Side-chain chemistry at a nanobody interface with a Micromonospora VOC domain protein

The site on this VOC domain-containing protein from Micromonospora posed a mixed chemical problem. Its strands presented aromatic and aliphatic side chains, including a tryptophan, close to threonines and glutamates, so a binder had to cover greasy surface while accommodating polar and charged groups. The consequences of each substitution were judged from computed structures of the complex, and neither structures nor outcomes were measured.

The target sequence was: MTISNAVTWFEIGTERPDEAQRFYGDLFGWRFTEEGTGETSYRTTEGAGAGIGGAIRGTAGTGPNYAIFYVQVTDVAETCRRAEAAGGKVVVPVKTNPNGLTLAHLLDPAGNHVGVFAPPPAGA

The starting nanobody was: QVQLVESGGGLVQAEGSLRLSCLVSGDAFYNAFLGWYRQAPGKQREFVARINPMANTLYADSVRGRFTISKDNSKKTLYLQMGSLQPEDTAVYYCRLSRGGDYWGQGTQVTVSS

Predicted complex (target, then binder):
């Protein structure tokens, strides 16, 4: 029905989103579009067009900087339960955005940071 | 090979509503940026709305609050719900998919009469 367990998005979390945008733009030619309004910064890119797209997310100084990929799954809460049973940890609990998308952040057993998300349900 | 087929256009009175659909063949639907553009006679094609794989949406200022972009992954279909339509919304509306290149549909005509 939907693509499952594929890497479909990346995210760069940083306290300095303007600097990050300049860095990735100058280095790789990525173009960014600001998708947030007001104080929240979420700048998306199609990348170079051959791979997956992603975003620079302003962290406002909360938590460490990161560069992660997101795995698209069918059920984020179940994925989190299975991850913890397998020796991982949930570091950003399951969150549902206003449009119905759910996401979470995990650490694998060695501490590598990974995101998971599920798209909004049809007809939501 | 990616194909995009728009439908749902037509003639509608001002203040009316229409829902456009864009059926996408292929799995590129799931991890692509998807969008709607429009072109009125004698004008350049202009951005209307876009949705990314994380379901973040972006709208042109001229349609914000009146149009809603959405998608249904189970049907591989992108939608544009258009409300409070005005004569200046008259255009051919095109579906766009962006992943590894740009793919465009053939367009669907929307005509808003006063």
């Amino acid at each position: 029905m939907t693509i499952s367990n594929a890497v479909t998005w990346f995210e760069i979390g940083t306290e300095r989103p303007d600097e990050a945008q300049r860095f990735y733009g100058d280095l790789f030619g990525w173009r960014f579009t600001e998708e947030g309004t007001g104080e929240t910064s979420y700048r998306t890119t199609e990348g170079a067009g051959a791979g997956i797209g992603g975003a620079i997310r302003g962290t406002a100084g909360t938590g460490p900087n990161y560069a992660i990929f997101y795995v698209q799954v069918t059920d984020v809460a179940e994925t989190c339960r299975r991850a913890e049973a397998a020796g991982g940890k949930v570091v950003v609990p399951v969150k549902t955005n206003p449009n119905g998308l759910t996401l979470a952040h995990l650490l694998d057993p060695a501490g590598n940071h990974v995101g998971v998300f599920a798209p909004p349900p049809a007809g939501a | 090979q990616v194909q995009l087929v728009e439908s749902g256009g037509g003639l509608v009175q001002a203040e009316g509503s229409l829902r456009l659909s864009c059926l996408v063949s292929g799995d590129a639907f799931y991890n692509a940026f998807l969008g709607w553009y429009r072109q009125a006679p004698g004008k350049q094609r202009e951005f209307v709305a876009r949705i990314n794989p994380m379901a973040n949406t972006l709208y042109a200022d001229s349609v914000r609050g009146r149009f809603t972009i959405s998608k249904d992954n189970s049907k591989k279909t992108l939608y544009l719900q258009m409300g409070s339509l005005q004569p200046e919304d008259t255009a051919v509306y095109y579906c766009r998919l962006s992943r590894g290149g740009d793919y465009w549909g053939q367009g669907t005509q929307v005509t808003v009469s006063s």

Residues are numbered sequentially along each chain, without an antibody numbering scheme. Every variant was built on, and compared with, the working design, meaning the best one found up to that point.

The first variant altered the nanobody's CDR2, with threonine in place of Arg50, leucine in place of Met54 and arginine in place of Asn56. Arg50 had formed a salt bridge with target Glu35, Met54 had lain against target Trp9, Tyr70, Leu101 and Phe117, and Asn56 had only grazed the surface. Predicted affinity fell steeply, and no reliable complex emerged. Losing the salt bridge may have contributed, but the three effects could not be separated.

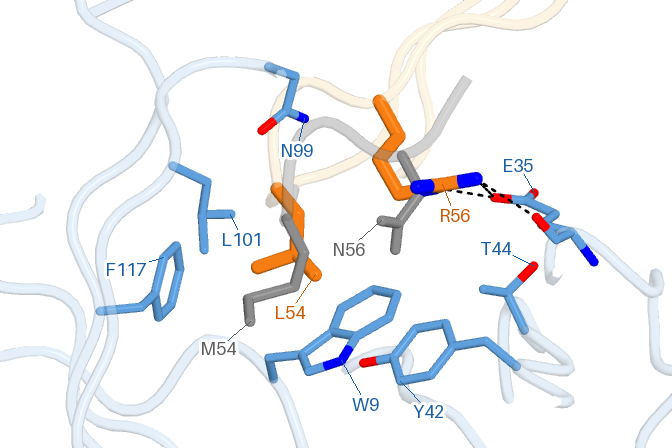
Leucine at 54 and arginine at 56 near target Trp9, Glu35 and Phe117, with old side chains in gray, new ones in orange and target residues in blue. Each close-up shows one of several predicted models, with close polar atoms joined by dashes; the description keeps to bonds found in a majority of the models.

Next came arginine in place of Asn52 and methionine in place of Pro53, two CDR2 residues resting on target Trp9, together with tyrosine in place of Ser98, which hydrogen-bonded from CDR3 to target Glu46. The predicted loss was large, and the nanobody could not be placed with confidence. All three replacements were bulkier, so crowding was a plausible cause.

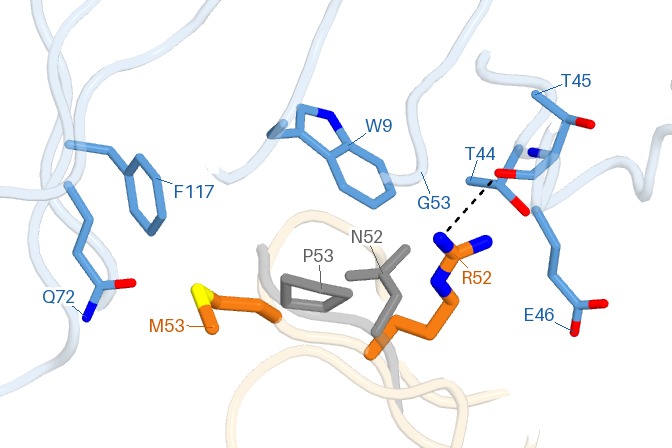
Arginine at 52 and methionine at 53, with target Trp9, Thr44 and Phe117.

Proline in place of Ser98, made alone, removed the hydroxyl available for bonding to target Glu46. It was predicted to be advantageous and entered the working design. The proline packed against Glu46, and binder Asn56 settled against target Glu35, although binder Arg96 lost its salt bridge to Glu46 and Met54 its contact with target Tyr70. Proline restricts the backbone, and a stiffer CDR3 may have outweighed the lost polar bonds.

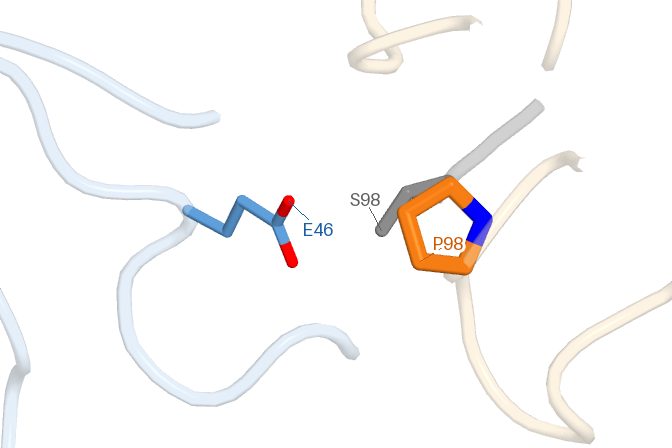
Proline in place of Ser98, beside target Glu46.

Another variant combined serine in place of Phe33, asparagine in place of Arg50 and arginine in place of Asn52. The CDR1 phenylalanine had covered target Trp9, Thr44, Thr45 and Glu46, while the other two had met Glu35 and Trp9 respectively. The combination was expected to hurt. The nanobody shifted, with Arg52 taking over the Glu35 salt bridge and contacting Trp9 and Thr44, Asn50 hydrogen-bonding to Glu46, and Ser33 scarcely reaching the target. The new polar bonds apparently did not compensate for the missing ring and altered pose.

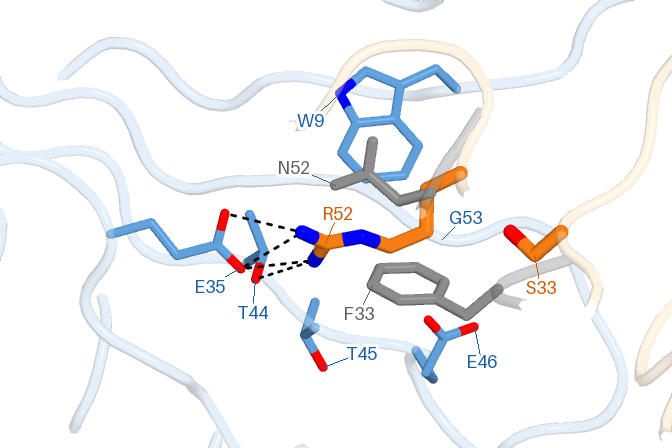
Serine at 33 and arginine at 52, with target Trp9, Glu35, Thr44 and Glu46.

Phenylalanine in place of Tyr30 took the hydroxyl from a CDR1 residue that hydrogen-bonded to the backbone of target Met1 and touched Thr2 and Ile3. Predicted affinity was essentially unchanged, and the tyrosine stayed. The new ring kept only the Ile3 contact, suggesting that the bond to the target's amino terminus was worth little.

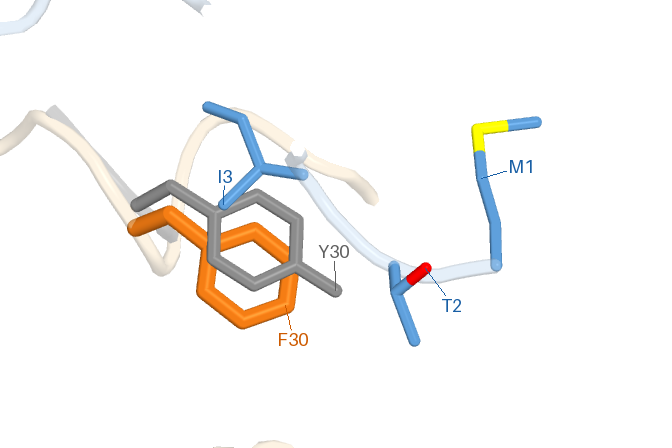
Phenylalanine in place of Tyr30, near target Met1, Thr2 and Ile3.

Tyrosine in place of Phe33 was then combined with isoleucine in place of Ala55 and aspartate in place of Asn56. Phe33 occupied the patch beside target Trp9, Ala55 touched target Pro120 and bonded through its backbone to target Asn99, and Asn56 lay against target Glu35. This was predicted to be severely damaging, with no dependable binding pose. Repulsion between the aspartate and Glu35 was one possibility, though either larger side chain might also have fitted poorly.

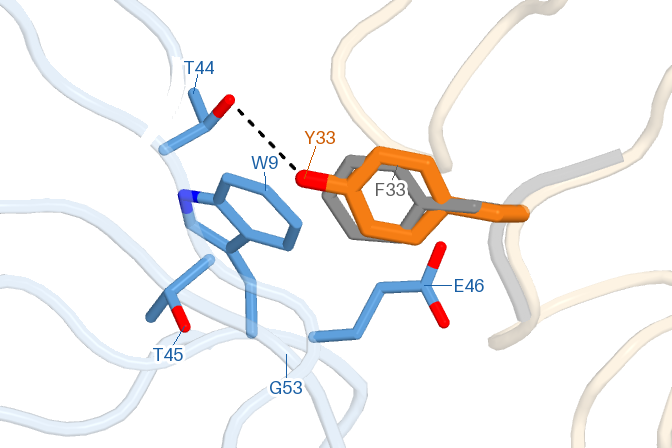
Tyrosine in place of Phe33, with target Trp9, Thr44, Thr45 and Glu46.

Asparagine in place of Phe33 put a small amide where the ring had spanned target Trp9 and Thr44 to Glu46. Predicted affinity fell. The asparagine touched and hydrogen-bonded to Glu46 but reached none of the others, so the polar bond seemed a poor exchange for broad packing.

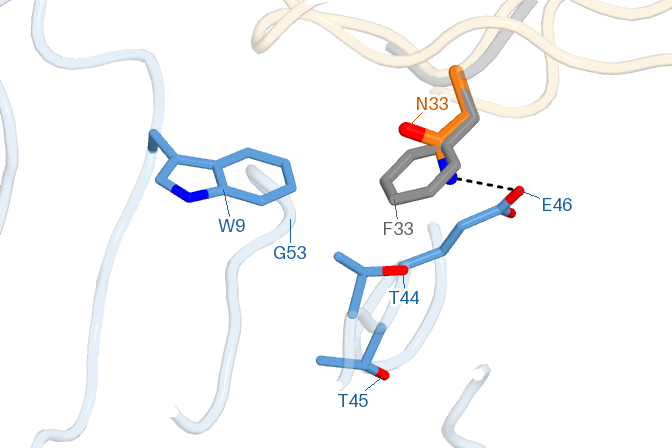
Asparagine in place of Phe33, near target Trp9 and Glu46.

Tyrosine in place of Pro53 enlarged a CDR2 residue that sat directly on target Trp9. This single substitution brought a large predicted loss and left the pose unresolved. The position probably lacked room for a long side chain, or the loop depended on proline for its shape; either reading also fitted the earlier variant containing methionine there.

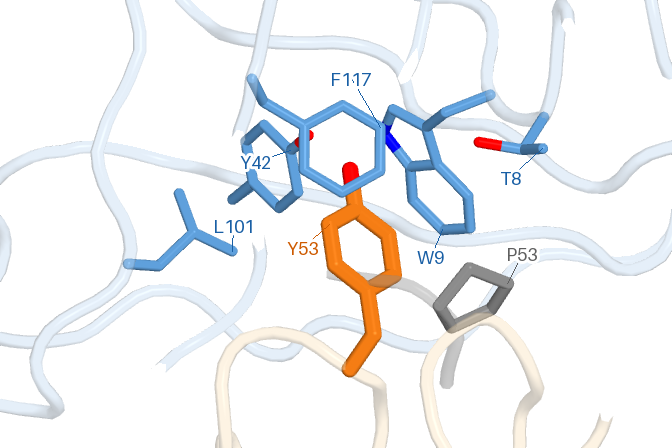
Tyrosine in place of Pro53, with target Thr8, Trp9 and Phe117.

Glycine in place of Asn31 deleted a CDR1 side chain that touched target Thr8 and Ile52. It was predicted to be tolerated, without benefit, and was not kept. Glycine made only marginal contact with Thr8, implying that the amide had offered little net advantage.

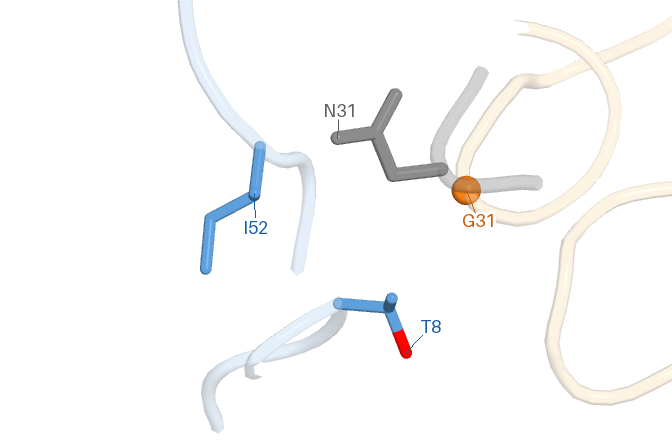
Glycine in place of Asn31, near target Thr8 and Ile52.

Methionine in place of Phe33 offered a flexible hydrophobic chain to the ring's partners, target Trp9, Thr44, Thr45 and Glu46. The result was a predicted loss. Methionine reached the same residues, but binder Met54 gave up a backbone hydrogen bond to target Asn99 while regaining Tyr70, and binder Asn56 left target Glu35. Hydrophobicity alone seemed insufficient, perhaps because a flat, rigid ring seated the nanobody better.

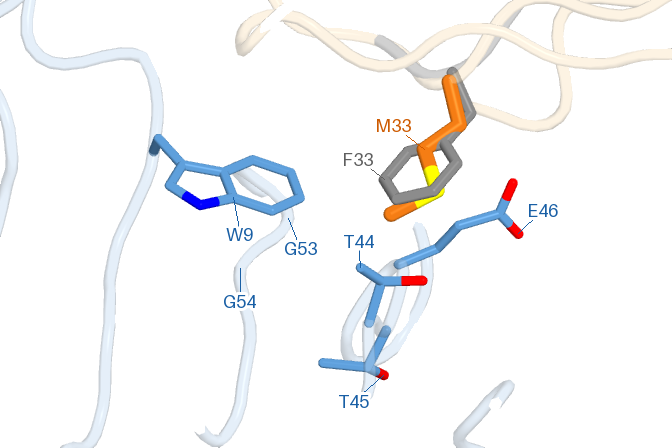
Methionine in place of Phe33, with target Trp9, Thr44, Thr45 and Glu46.

Serine in place of Asn31 shortened the side chain facing target Thr8 and Ile52 while keeping it polar. Predicted affinity rose, and the serine was carried forward. It touched only Thr8 and made no new contact, so the contacts did not explain the gain. Serine may have fitted more easily than asparagine without the backbone looseness of glycine.

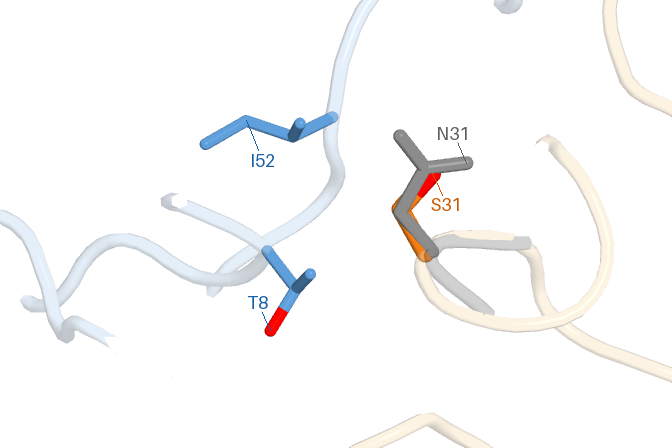
Serine in place of Asn31, near target Thr8 and Ile52.

Tyrosine in place of Met54 brought a ring to the cluster of target Trp9, Tyr70, Leu101 and Phe117, where the methionine also held a backbone bond to target Asn99. The substitution was expected to hurt. Tyrosine kept the packing and added target Tyr42, but the Asn99 bond disappeared. Its hydroxyl may have been awkward to accommodate in these largely nonpolar surroundings, displacing the backbone.

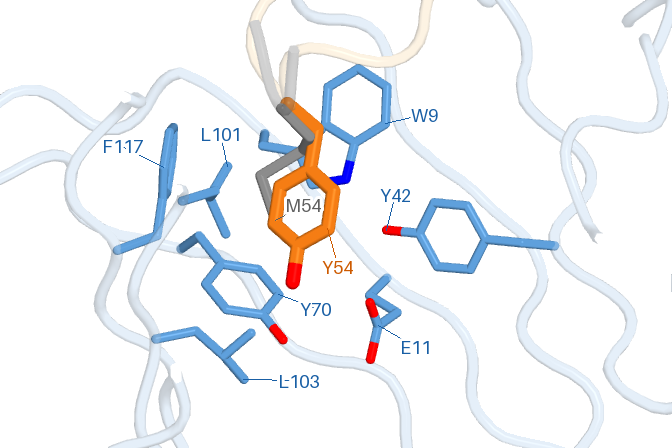
Tyrosine in place of Met54, among target Trp9, Tyr42, Tyr70, Leu101 and Phe117.

Serine in place of Arg50 removed the positive charge paired with target Glu35. Predicted affinity dropped. The short serine made no lasting contact with the target, which supported a real contribution from the salt bridge.

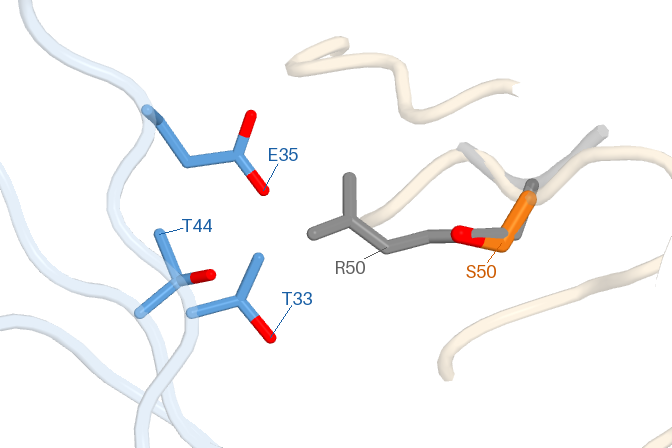
Serine in place of Arg50, near target Thr33, Glu35 and Thr44.

A further variant carried lysine in place of Ser31, phenylalanine in place of Leu58 and valine in place of Pro98. Ser31 had touched target Thr8, Leu58 in CDR2 had just brushed target Thr33, and Pro98 had rested on target Glu46. The predicted loss was severe, and no credible pose was found. Two earlier beneficial substitutions were overwritten at once, although the damage could not be assigned to any one position.

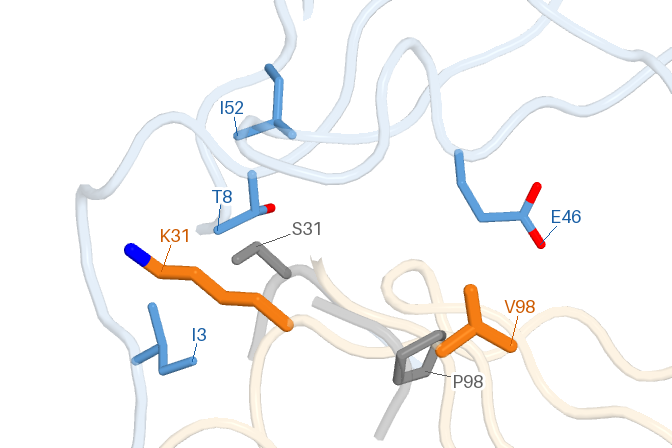
Lysine at 31 and valine at 98, with target Thr8, Glu46 and Ile52.

Serine in place of Ala32 was tried with phenylalanine in place of Met54 and leucine in place of Ala55. Ala32, in CDR1, had no persistent target contact; Met54 lay in the cluster around target Trp9, Ala55 touched target Pro120, and both bonded through the backbone to target Asn99. The set gave a predicted gain and joined the working design. Phe54 retained the methionine's contacts, including the Asn99 bond, and added target Tyr42 and Leu103. Leu55 lost its own Asn99 bond but packed against target Leu101 and Pro120, while Ser32 stayed clear of the target. Fuller nonpolar burial without tyrosine's hydroxyl was the likely explanation, though no substitution was isolated.

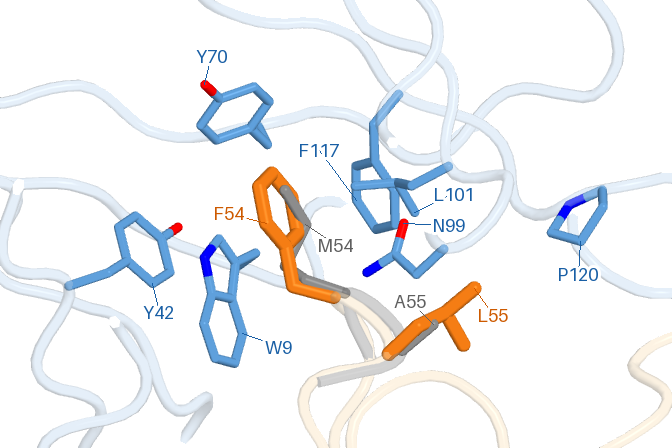
Phenylalanine at 54 and leucine at 55, with target Trp9, Tyr42, Tyr70, Leu101, Phe117 and Pro120.

Arginine in place of Phe33 set a positive charge where the ring now touched target Trp9, Thr45 and Glu46. It was predicted to be damaging. The arginine formed a salt bridge with Glu46 but abandoned the other two residues, and binder Phe54 lost its bond to target Asn99. As with asparagine, a polar interaction with Glu46 apparently could not replace aromatic packing.

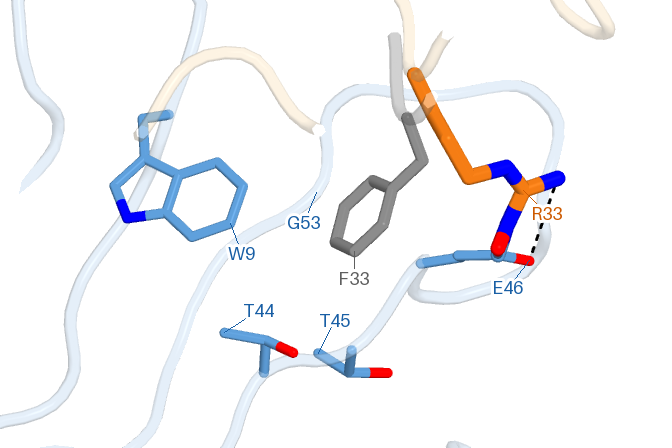
Arginine in place of Phe33, near target Trp9, Thr45 and Glu46.

Leucine in place of Tyr30, valine in place of Asn52 and tryptophan in place of Asn56 were introduced together. The old residues had touched target Ile3, Trp9, and Glu35 with Tyr42, respectively. Predicted affinity fell sharply, leaving no trustworthy arrangement of the two proteins. The bulky tryptophan may have crowded Glu35 and Tyr42, but its effect was not separable from the others.

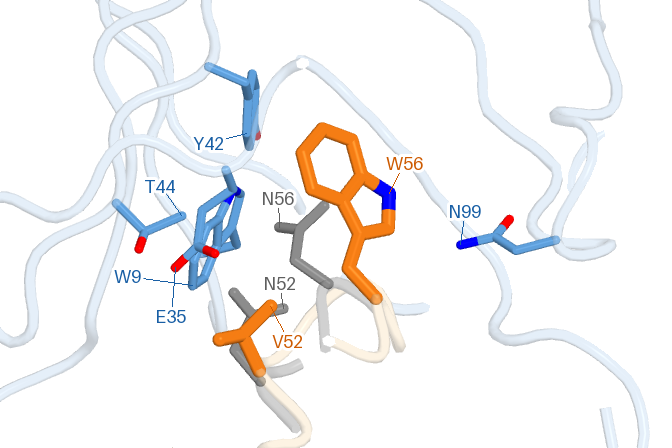
Valine at 52 and tryptophan at 56, with target Trp9, Glu35 and Tyr42.

The best design overall carried Ser31, Ser32, Phe54, Leu55 and Pro98. Its interface was modelled with confidence, and its predicted binding was far better than that of the starting nanobody.

Its sequence was: QVQLVESGGGLVQAEGSLRLSCLVSGDAFYSSFLGWYRQAPGKQREFVARINPFLNTLYADSVRGRFTISKDNSKKTLYLQMGSLQPEDTAVYYCRLPRGGDYWGQGTQVTVSS

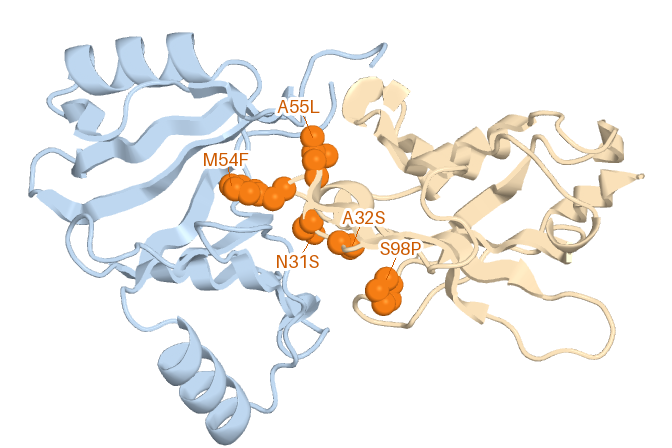
The final complex, with the target in pale blue, the nanobody in pale orange and side chains differing from the start as orange spheres.

The predictions favored a binder built around target Trp9, contacted by nanobody Phe33, Asn52, Pro53 and Phe54. Position 33 did best with phenylalanine and position 53 with proline. Nonpolar side chains at 54 and 55, phenylalanine and leucine as tested alongside Ser32, suited the surface running from target Tyr42 and Tyr70 to Leu101, Phe117 and Pro120. Around this core, the predictions favored arginine at 50 to pair with target Glu35, a small serine at 31, and proline at 98, the last perhaps for loop shape, since it made no steady contact in the final model. Position 30 accepted either tyrosine or phenylalanine. They disfavored trading the ring at 33 for a flexible chain or a polar bond to target Glu46, placing tyrosine at 53 or 54, and removing the charge at 50. Replacements of the asparagines at 52 and 56 appeared only in unfavorable combinations, so the case for keeping those two was less certain.